# Changing a nanobody against a HAD family hydrolase

The target is a HAD family hydrolase from a Chloroflexota bacterium.

Target sequence: MIKAVLLDLFGTVVAYGDIEAGTREAWTGILDALRLLGADPPYEAFAADWQAQFLTPLRPEEDTEATLFLGKVLRLFRSYGLPEDRAAALHGVNACINAWDRHLALPEDVLPTLRALRERHALALVSNFDHPPCVRRLLKRLDLAPHFDAILISGELRIDKPDPRIFARALEMVGCAPEEALFVGDNLDADIAGARAVGCRAVLIDMQGRHGAYDGERITALGDLLGLLGS

Starting nanobody, numbered sequentially along the chain: QVQLVESGGGLVQAGGSLRLSCAASGFNFSKYAVRWYRQAPGKEREWVAAINPSGDKTYYADSVKGRFTISRDNAKNTVYLQMNSLKPEDTAVYYCNVVRVGFGTILENYWGQGTQVTVSA

Computed backbone of the complex, before any changes:
């Protein structure tokens, strides 16, 4: 019997728009910060550098800023031989996030689905994101925050999916055993493998059809959960 | 169909060398960053090294810096991990991870099945 539903945020509760155009517009905000400090690489070279920085964990001496995202932007500046200008980094992060926010959408079925799920389930949000203020602002703007009994953001906890500790924390906050929880997410490793490793039922949500060959439980819209849980 | 196949693992004495390969198929490999992770018995999977899509920027965990070198050959859709001066604490299953980032999230990632590296004292 499922007592709690644990949800990923990006690609699960909120939908990406045009990923290519949106990513380019958002990352140009970070490129503009490099330009303010005197570097002007071609976009494609910058984008490869930024992707590598994003994917590379900060060393302890690099994890000194309010958010991991800021720390990674400062490390990017250093890799270009630029000063670690915190105001420029914050400006670039904000420009990136504001542009990205314009490309996110809340599918029409999400709020009705969350309301229906709450009738019988505790809800938790579990998001891997390096800049928690972005998540908090988005949840407020879209009126999503009141629907969740727990909100876990990796950048606040310094624990990312698929680490079992973030799932254990979510289960503790909603007060249920792993076998009483359903995890819904769009990432086969962080969400699906991660949730299964701790004993949760896992459902892949695949809004953009990227995983048609997946042979486990798969849905294409959040509202499809109501059929899986309530028949 | 996406496939990642690691190879090159084995048993080696401390101080020795191994070269791991990860061969990719079923997608445009040159668009993806690649990371190596490892997992020792009873421990969490840990990041080892990363390389950007074009191959000109590389990153290493402190525990392997100066001993390991990541490289890629986009014409062959293959990434390599040259491991020198191996120590018993390098004993682990090594996994390649191919990943694409968009916005501020990981959009796609794929894992290989892993290859065992055992370093005897």
């Amino acid at each position: 019997m499922i007592k709690a539903v644990l949800l990923d945020l990006f690609g699960t509760v909120v939908a990406y728009g045009d990923i290519e155009a949106g990513t380019r517009e958002a990352w140009t905000g970070i490129l503009d910060a490099l330009r303010l400090l005197g570097a002007d690489p071609p976009y494609e070279a910058f984008a490869a550098d930024w992707q590598a920085q994003f994917l590379t964990p900060l060393r302890p001496e690099e994890d000194t800023e309010a958010t991991l995202f800021l720390g990674k932007v400062l490390r990017l500046f250093r890799s270009y031989g630029l000063p670690e200008d915190r105001a420029a980094a914050l400006h670039g992060v904000n420009a990136c996030i504001n542009a990205w926010d314009r490309h996110l959408a809340l599918p029409e079925d999400v709020l009705p689905t969350l309301r229906a799920l709450r009738e019988r389930h505790a809800l938790a949000l579990v998001s891997n994101f390096d800049h928690p203020p972005c998540v908090r602002r988005l949840l407020k703007r879209l009126d999503l925050a009141p629907h969740f009994d727990a909100i876990l953001i990796s950048g606040e906890l310094r624990i990312d999916k698929p680490d079992p500790r973030i799932f254990a924390r979510a289960l503790e906050m909603v007060g249920c055993a792993p076998e009483e929880a359903l995890f819904v997410g769009d990432n086969l490793d962080a969400d699906i493998a991660g949730a299964r490793a701790v004993g949760c039922r896992a459902v892949l949500i695949d809004m953009q059809g990227r995983h048609g060959a997946y042979d486990g439980e798969r849905i294409t819209a959040l509202g499809d959960l109501l059929g899986l849980l309530g028949s | 169909q996406v496939q990642l196949v690691e190879s090159g693992g084995g048993l080696v004495q401390a101080g020795g060398s191994l070269r791991l390969s990860c061969a990719a198929s079923g997608f445009n490999f040159s668009k993806y960053a690649v990371r190596w992770y490892r997992q020792a018995p009873g421990k969490e999977r840990e990041w080892v090294a990363a390389i950007n899509p074009s191959g000109d920027k590389t990153y290493y965990a402190d525990s392997v810096k100066g001993r390991f070198t990541i490289s890629r050959d986009n014409a062959k859709n293959t990434v390599y991990l040259q491991m020198n001066s191996l120590k018993p604490e390098d004993t682990a299953v090594y996994y390649c991870n191919v990943v694409r980032v968009g916005f501020g999230t990981i959009l796609e990632n794929y894992w290989g099945q892993g290859t065992q590296v055992t370093v005897s004292a």

All structures and binding effects here, however plausible, are computed rather than measured.

## L107P

Should we expect L107P to leave binding intact, or change it? Change it, and much for the worse, the prediction says. In the parent, CDR3's Leu107 rests against the target's Tyr16. With proline the pose shifts, and residue 107 meets the target's Phe54, Leu55 and Asn187 instead. The binder's Phe103 also leaves the target's Tyr16 and Ile19, suggesting that proline's constrained backbone reshapes the loop.

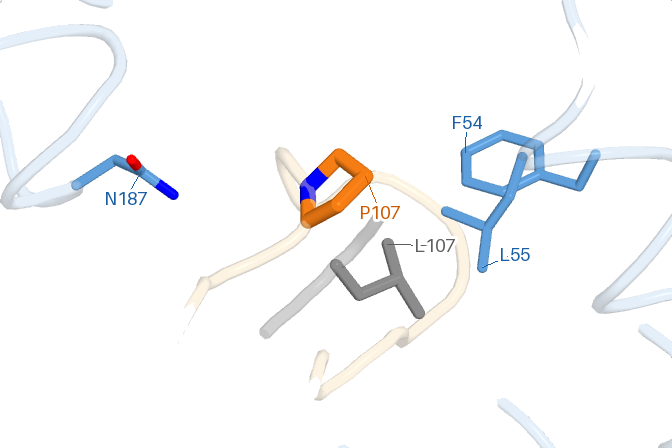
L107P near the target's Phe54, Leu55 and Asn187, with the parent laid onto the variant's pose (old side chain gray, new orange, target residues blue). The close-ups each come from a single predicted structure, whose polar contacts are dashed; the description keeps to bonds found in a majority of the models.

## G104P

Does G104P make the binder stickier? No, it is predicted to be about equally sticky. CDR3's Gly104 only grazes the target, while proline nestles against the target's Phe10, Trp100 and Phe129. The binder's neighboring Phe103 trades some partners for others, perhaps offsetting that gain. The parent stays.

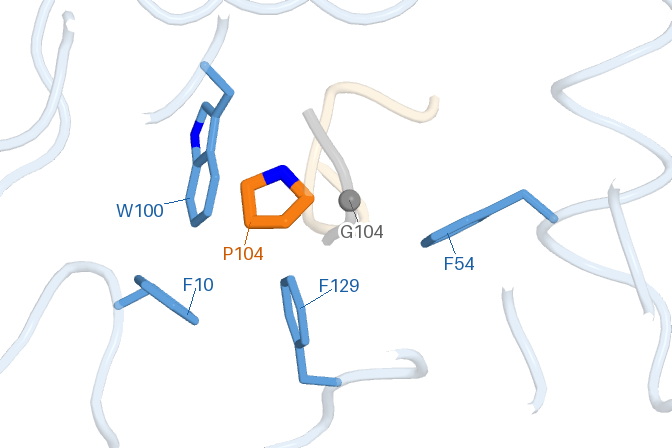
G104P with the target's Phe10, Phe54, Trp100 and Phe129.

## L107R

Would L107R hurt binding? Yes, it's predicted to hurt. Arginine keeps leucine's contact with the target's Tyr16, adds a hydrogen bond to it and forms a salt bridge with the target's Asp186. However, the binder's Phe103 loses a backbone hydrogen bond to the target's Trp27, and its Thr105 leaves the target's Phe10. Like proline, arginine seems to disturb the rest of CDR3.

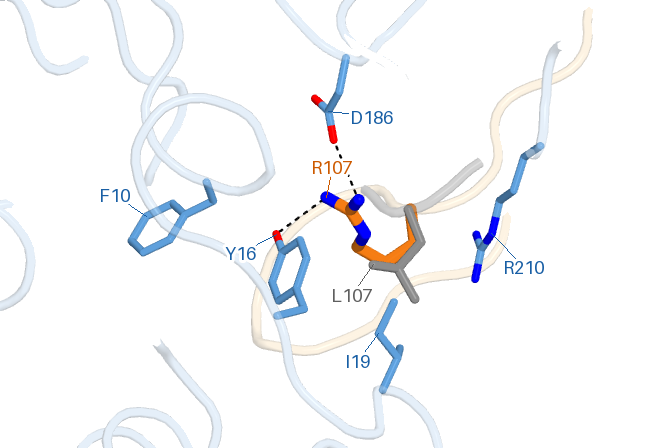
L107R with the target's Phe10, Tyr16, Ile19, Asp186 and Arg210.

## V99W/I106K

Is binding impaired by V99W/I106K? Yes, severely, according to the prediction. In the parent, CDR3's Val99 and Ile106 both lean on the target's Leu55. The variant cannot be placed reliably, so its contacts are unknown. A bulky ring and a charge could each upset this hydrophobic patch, but their effects cannot be separated.

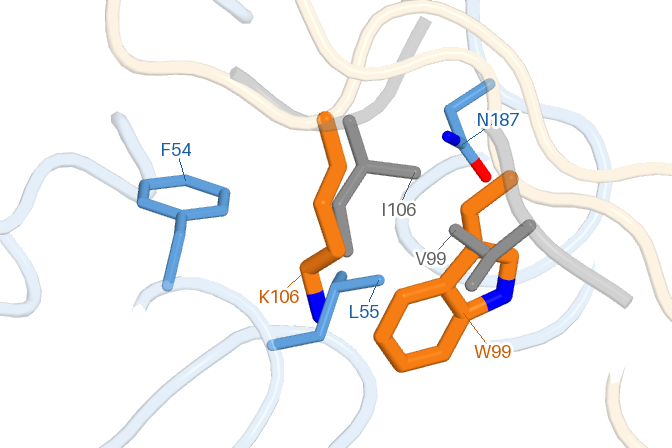
V99W/I106K with the target's Phe54, Leu55 and Asn187.

## K57Y/L107P

Up, down or flat: binding after K57Y/L107P? Far down in the prediction, with no dependable pose. Tyrosine removes the charge that lets CDR2's Lys57 form a salt bridge with the target's Asp49. But L107P already fared very poorly alone, so this variant says little about tyrosine.

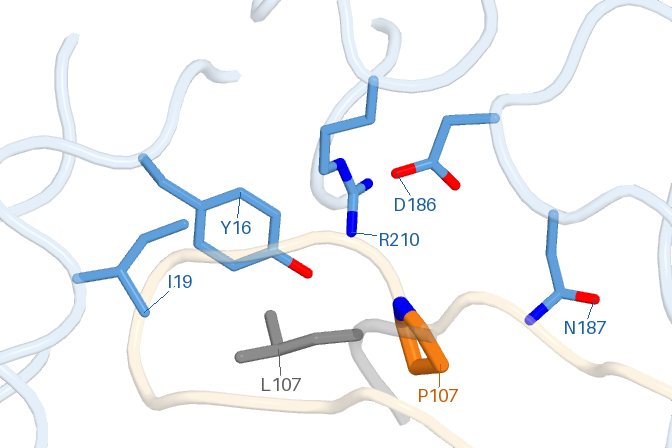
L107P near the target's Tyr16, Ile19, Asp186, Asn187 and Arg210, with the variant laid onto the parent's pose.

## E108L

Should we expect E108L to alter binding? Yes, for the worse in the model. CDR3's Glu108 only brushes the target's Arg210, and leucine makes similarly faint contact with Arg210 and His211. These contacts explain little, though losing a negative charge near arginine may matter. The starting design remains the parent.

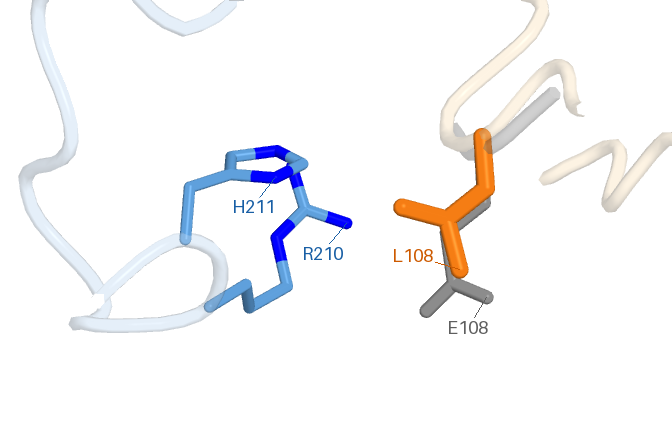
E108L with the target's Arg210 and His211.

## S54I

Does S54I make the binder stickier? Yes, much stickier by prediction. CDR2's Ser54 has no consistent partner, whereas isoleucine reaches the target's Ala48, a small nonpolar spot on a helix. Hydrogen bonds also appear from the binder's Arg35, Asn52 and Ile106 backbone to the target's Leu55 backbone, Asp49 and Asn187, respectively. The hydrophobic contact may help seat the whole binder. This variant becomes the parent.

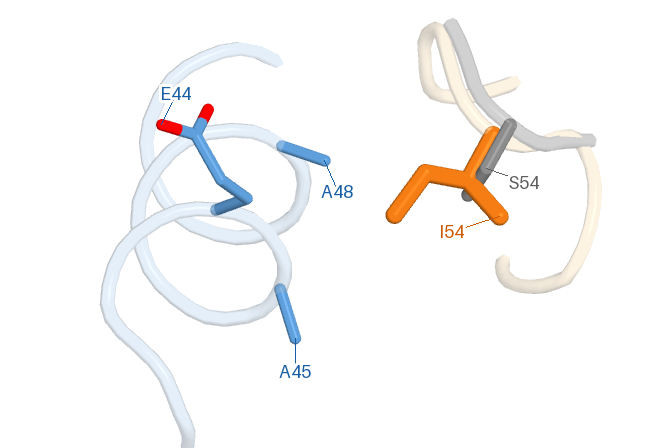
S54I with the target's Glu44, Ala45 and Ala48.

## K31R/F103M

Would K31R/F103M hurt binding? No, no real effect is predicted. In CDR1, Arg31 forms a salt bridge with the target's Glu20, which lysine only skimmed. In CDR3, Met103 keeps phenylalanine's contacts with the target's Tyr16, Ile19, Gly22, Trp100 and His103, but loses the backbone hydrogen bond to Trp27. The changes could be individually neutral or could cancel, and neither is kept.

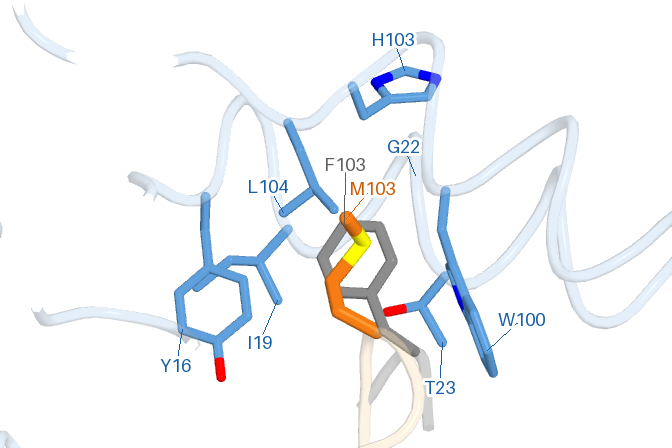
F103M with the target's Tyr16, Ile19, Gly22, Thr23, Trp100, His103 and Leu104.

## N52T

Is binding impaired by N52T? Yes, predicted binding falls sharply. CDR2's Asn52 touches the target's Ala48 and hydrogen-bonds to its Asp49. The shorter, branched threonine keeps only the Ala48 contact, and the binder's Pro53 and Ile54 both lose their hold on that alanine. Asparagine probably helps position this loop against the helix.

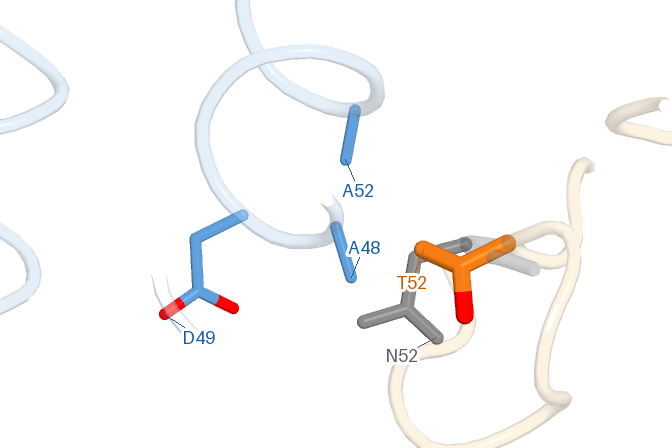
N52T with the target's Ala48, Asp49 and Ala52.

## G104M

Up, down or flat: binding after G104M? Flat, the model says. Where glycine hardly touches anything, methionine reaches in among the target's Phe69, Cys96, Ile97, Trp100, Phe129 and His131. Elsewhere, the binder's Glu108 gains a salt bridge with the target's Arg210, while contacts with the target's Asn187 and Asp189 are lost. As with proline, filling this space brings no net benefit, and glycine stays.

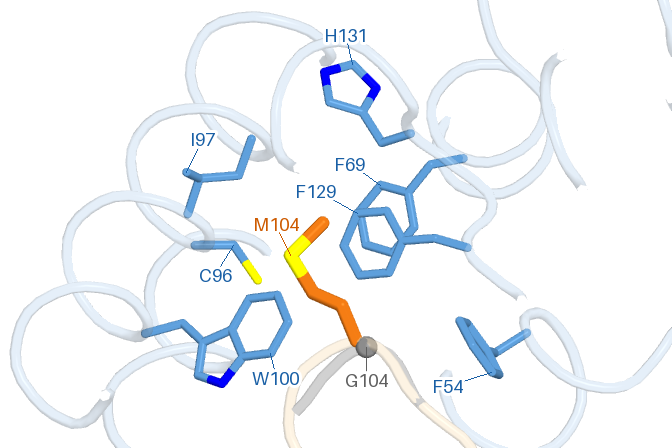
G104M with the target's Phe54, Phe69, Cys96, Ile97, Trp100, Phe129 and His131.

## F103G

Should we expect F103G to leave binding intact, or change it? Change it, for the better, in the prediction. Glycine gives up all of the phenyl ring's contacts but keeps the backbone hydrogen bonds to the target's Thr23 and Trp27. In CDR1, Lys31 and Ala33 gain backbone hydrogen bonds to the target's Gln51, while CDR3's Val101 loses one, and Arg100 loses its salt bridge with the target's Glu20. Removing the bulk may let the binder settle differently. This variant is the new parent.

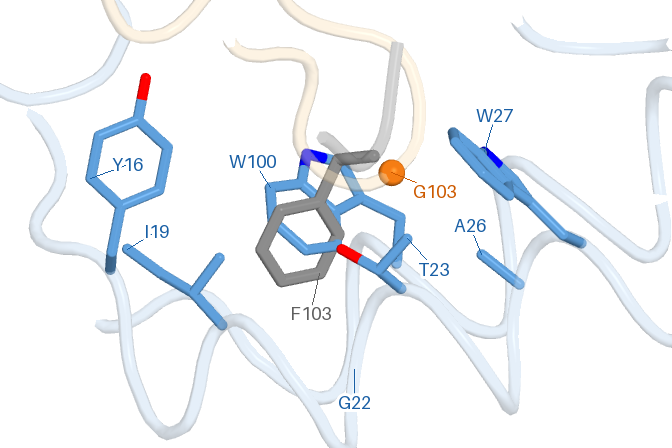
F103G with the target's Tyr16, Ile19, Gly22, Thr23, Ala26, Trp27 and Trp100.

## K57R

Does K57R make the binder stickier? No, it is predicted to be far less sticky. Arginine preserves Lys57's salt bridge with the target's Asp49 and also lies against that residue. Yet the binder's Lys31 and Ala33 lose their hydrogen bonds to the target's Gln51, and the Arg100 salt bridge to the target's Glu20 returns. The larger charged group may nudge the binder out of its new seat, so lysine stays.

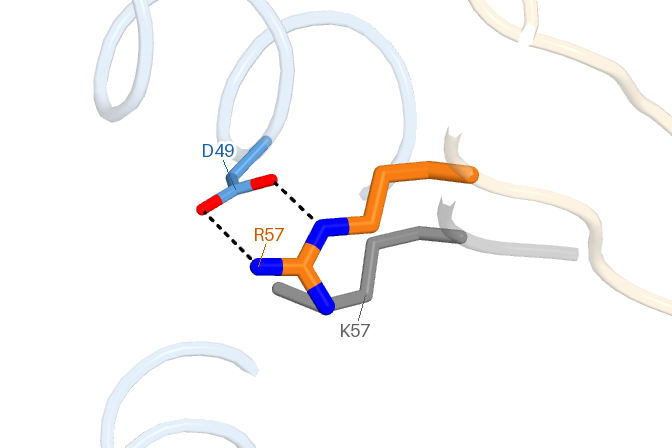
K57R with the target's Asp49.

## P53S/G102A

Would P53S/G102A hurt binding? No, it should help, according to the model. In CDR2, serine has less contact with the target's Ala48 than proline did. In CDR3, alanine's methyl group rests on the target's Trp100, which glycine only grazed. The binder's Ala33 also reaches the target's Ala52, and its Leu107 gains a backbone hydrogen bond to the target's Asn187 and contact with Arg210. Neither change was tested alone, so credit belongs to the pair, and both carry forward.

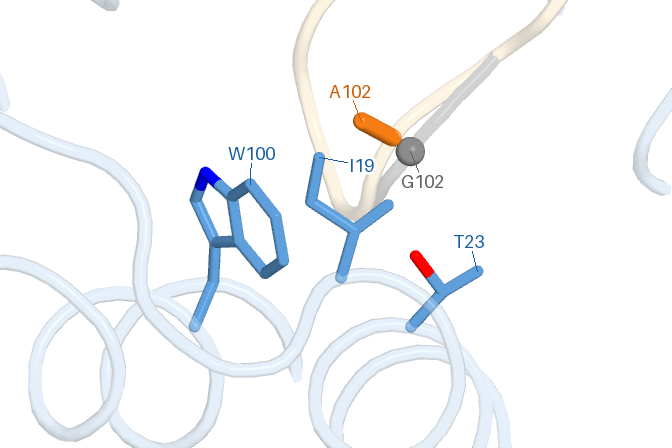
G102A with the target's Ile19, Thr23 and Trp100.

## A50L

Is binding impaired by A50L? No, it is predicted to be preserved. CDR2's Ala50 just brushes the target's Thr56, while leucine fits against the target's Ala52 and Leu55. The binder's Ala33 loses its own contact with Ala52, so this may be merely an exchange. The parent stays.

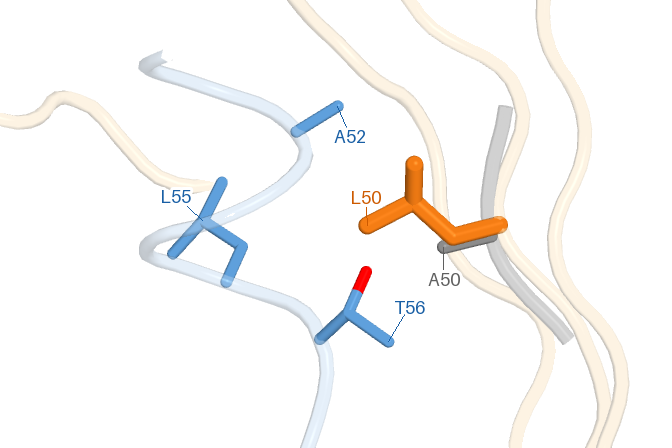
A50L with the target's Ala52, Leu55 and Thr56.

## The resulting design

The best design carries P53S/S54I/G102A/F103G. It is predicted to bind far better than the start, and its interface is modelled with confidence.

Final sequence: QVQLVESGGGLVQAGGSLRLSCAASGFNFSKYAVRWYRQAPGKEREWVAAINSIGDKTYYADSVKGRFTISRDNAKNTVYLQMNSLKPEDTAVYYCNVVRVAGGTILENYWGQGTQVTVSA

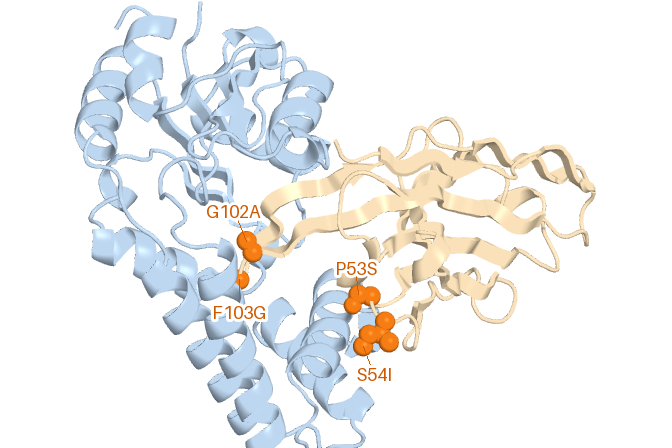
The whole final complex, with the target pale blue, the binder pale orange and side chains that differ from the start as orange spheres.

## What this target wants

Along the target's helix from Ala48 to Leu55, the predictions favor a binder with hydrophobic Ile54 on Ala48, Asn52 and Lys57 pairing with Asp49, and the CDR1 backbone bonding to Gln51. The binder's Val99 and Val101 give the target's Leu55 compact nonpolar partners.

In CDR3, they favor small residues: Ala102, tested only alongside Ser53, against the target's Trp100, and Gly103 bonding through its backbone to the target's Thr23 and Trp27. The binder's Thr105 and Leu107 hold the target's Tyr16, while acidic Glu108 pairs with the target's Arg210.

They argue against proline or arginine at binder position 107, threonine at 52, arginine at 57, leucine at 108 and the V99W/I106K pair. Extra bulk at 50 or 104 adds contacts without improving predicted binding.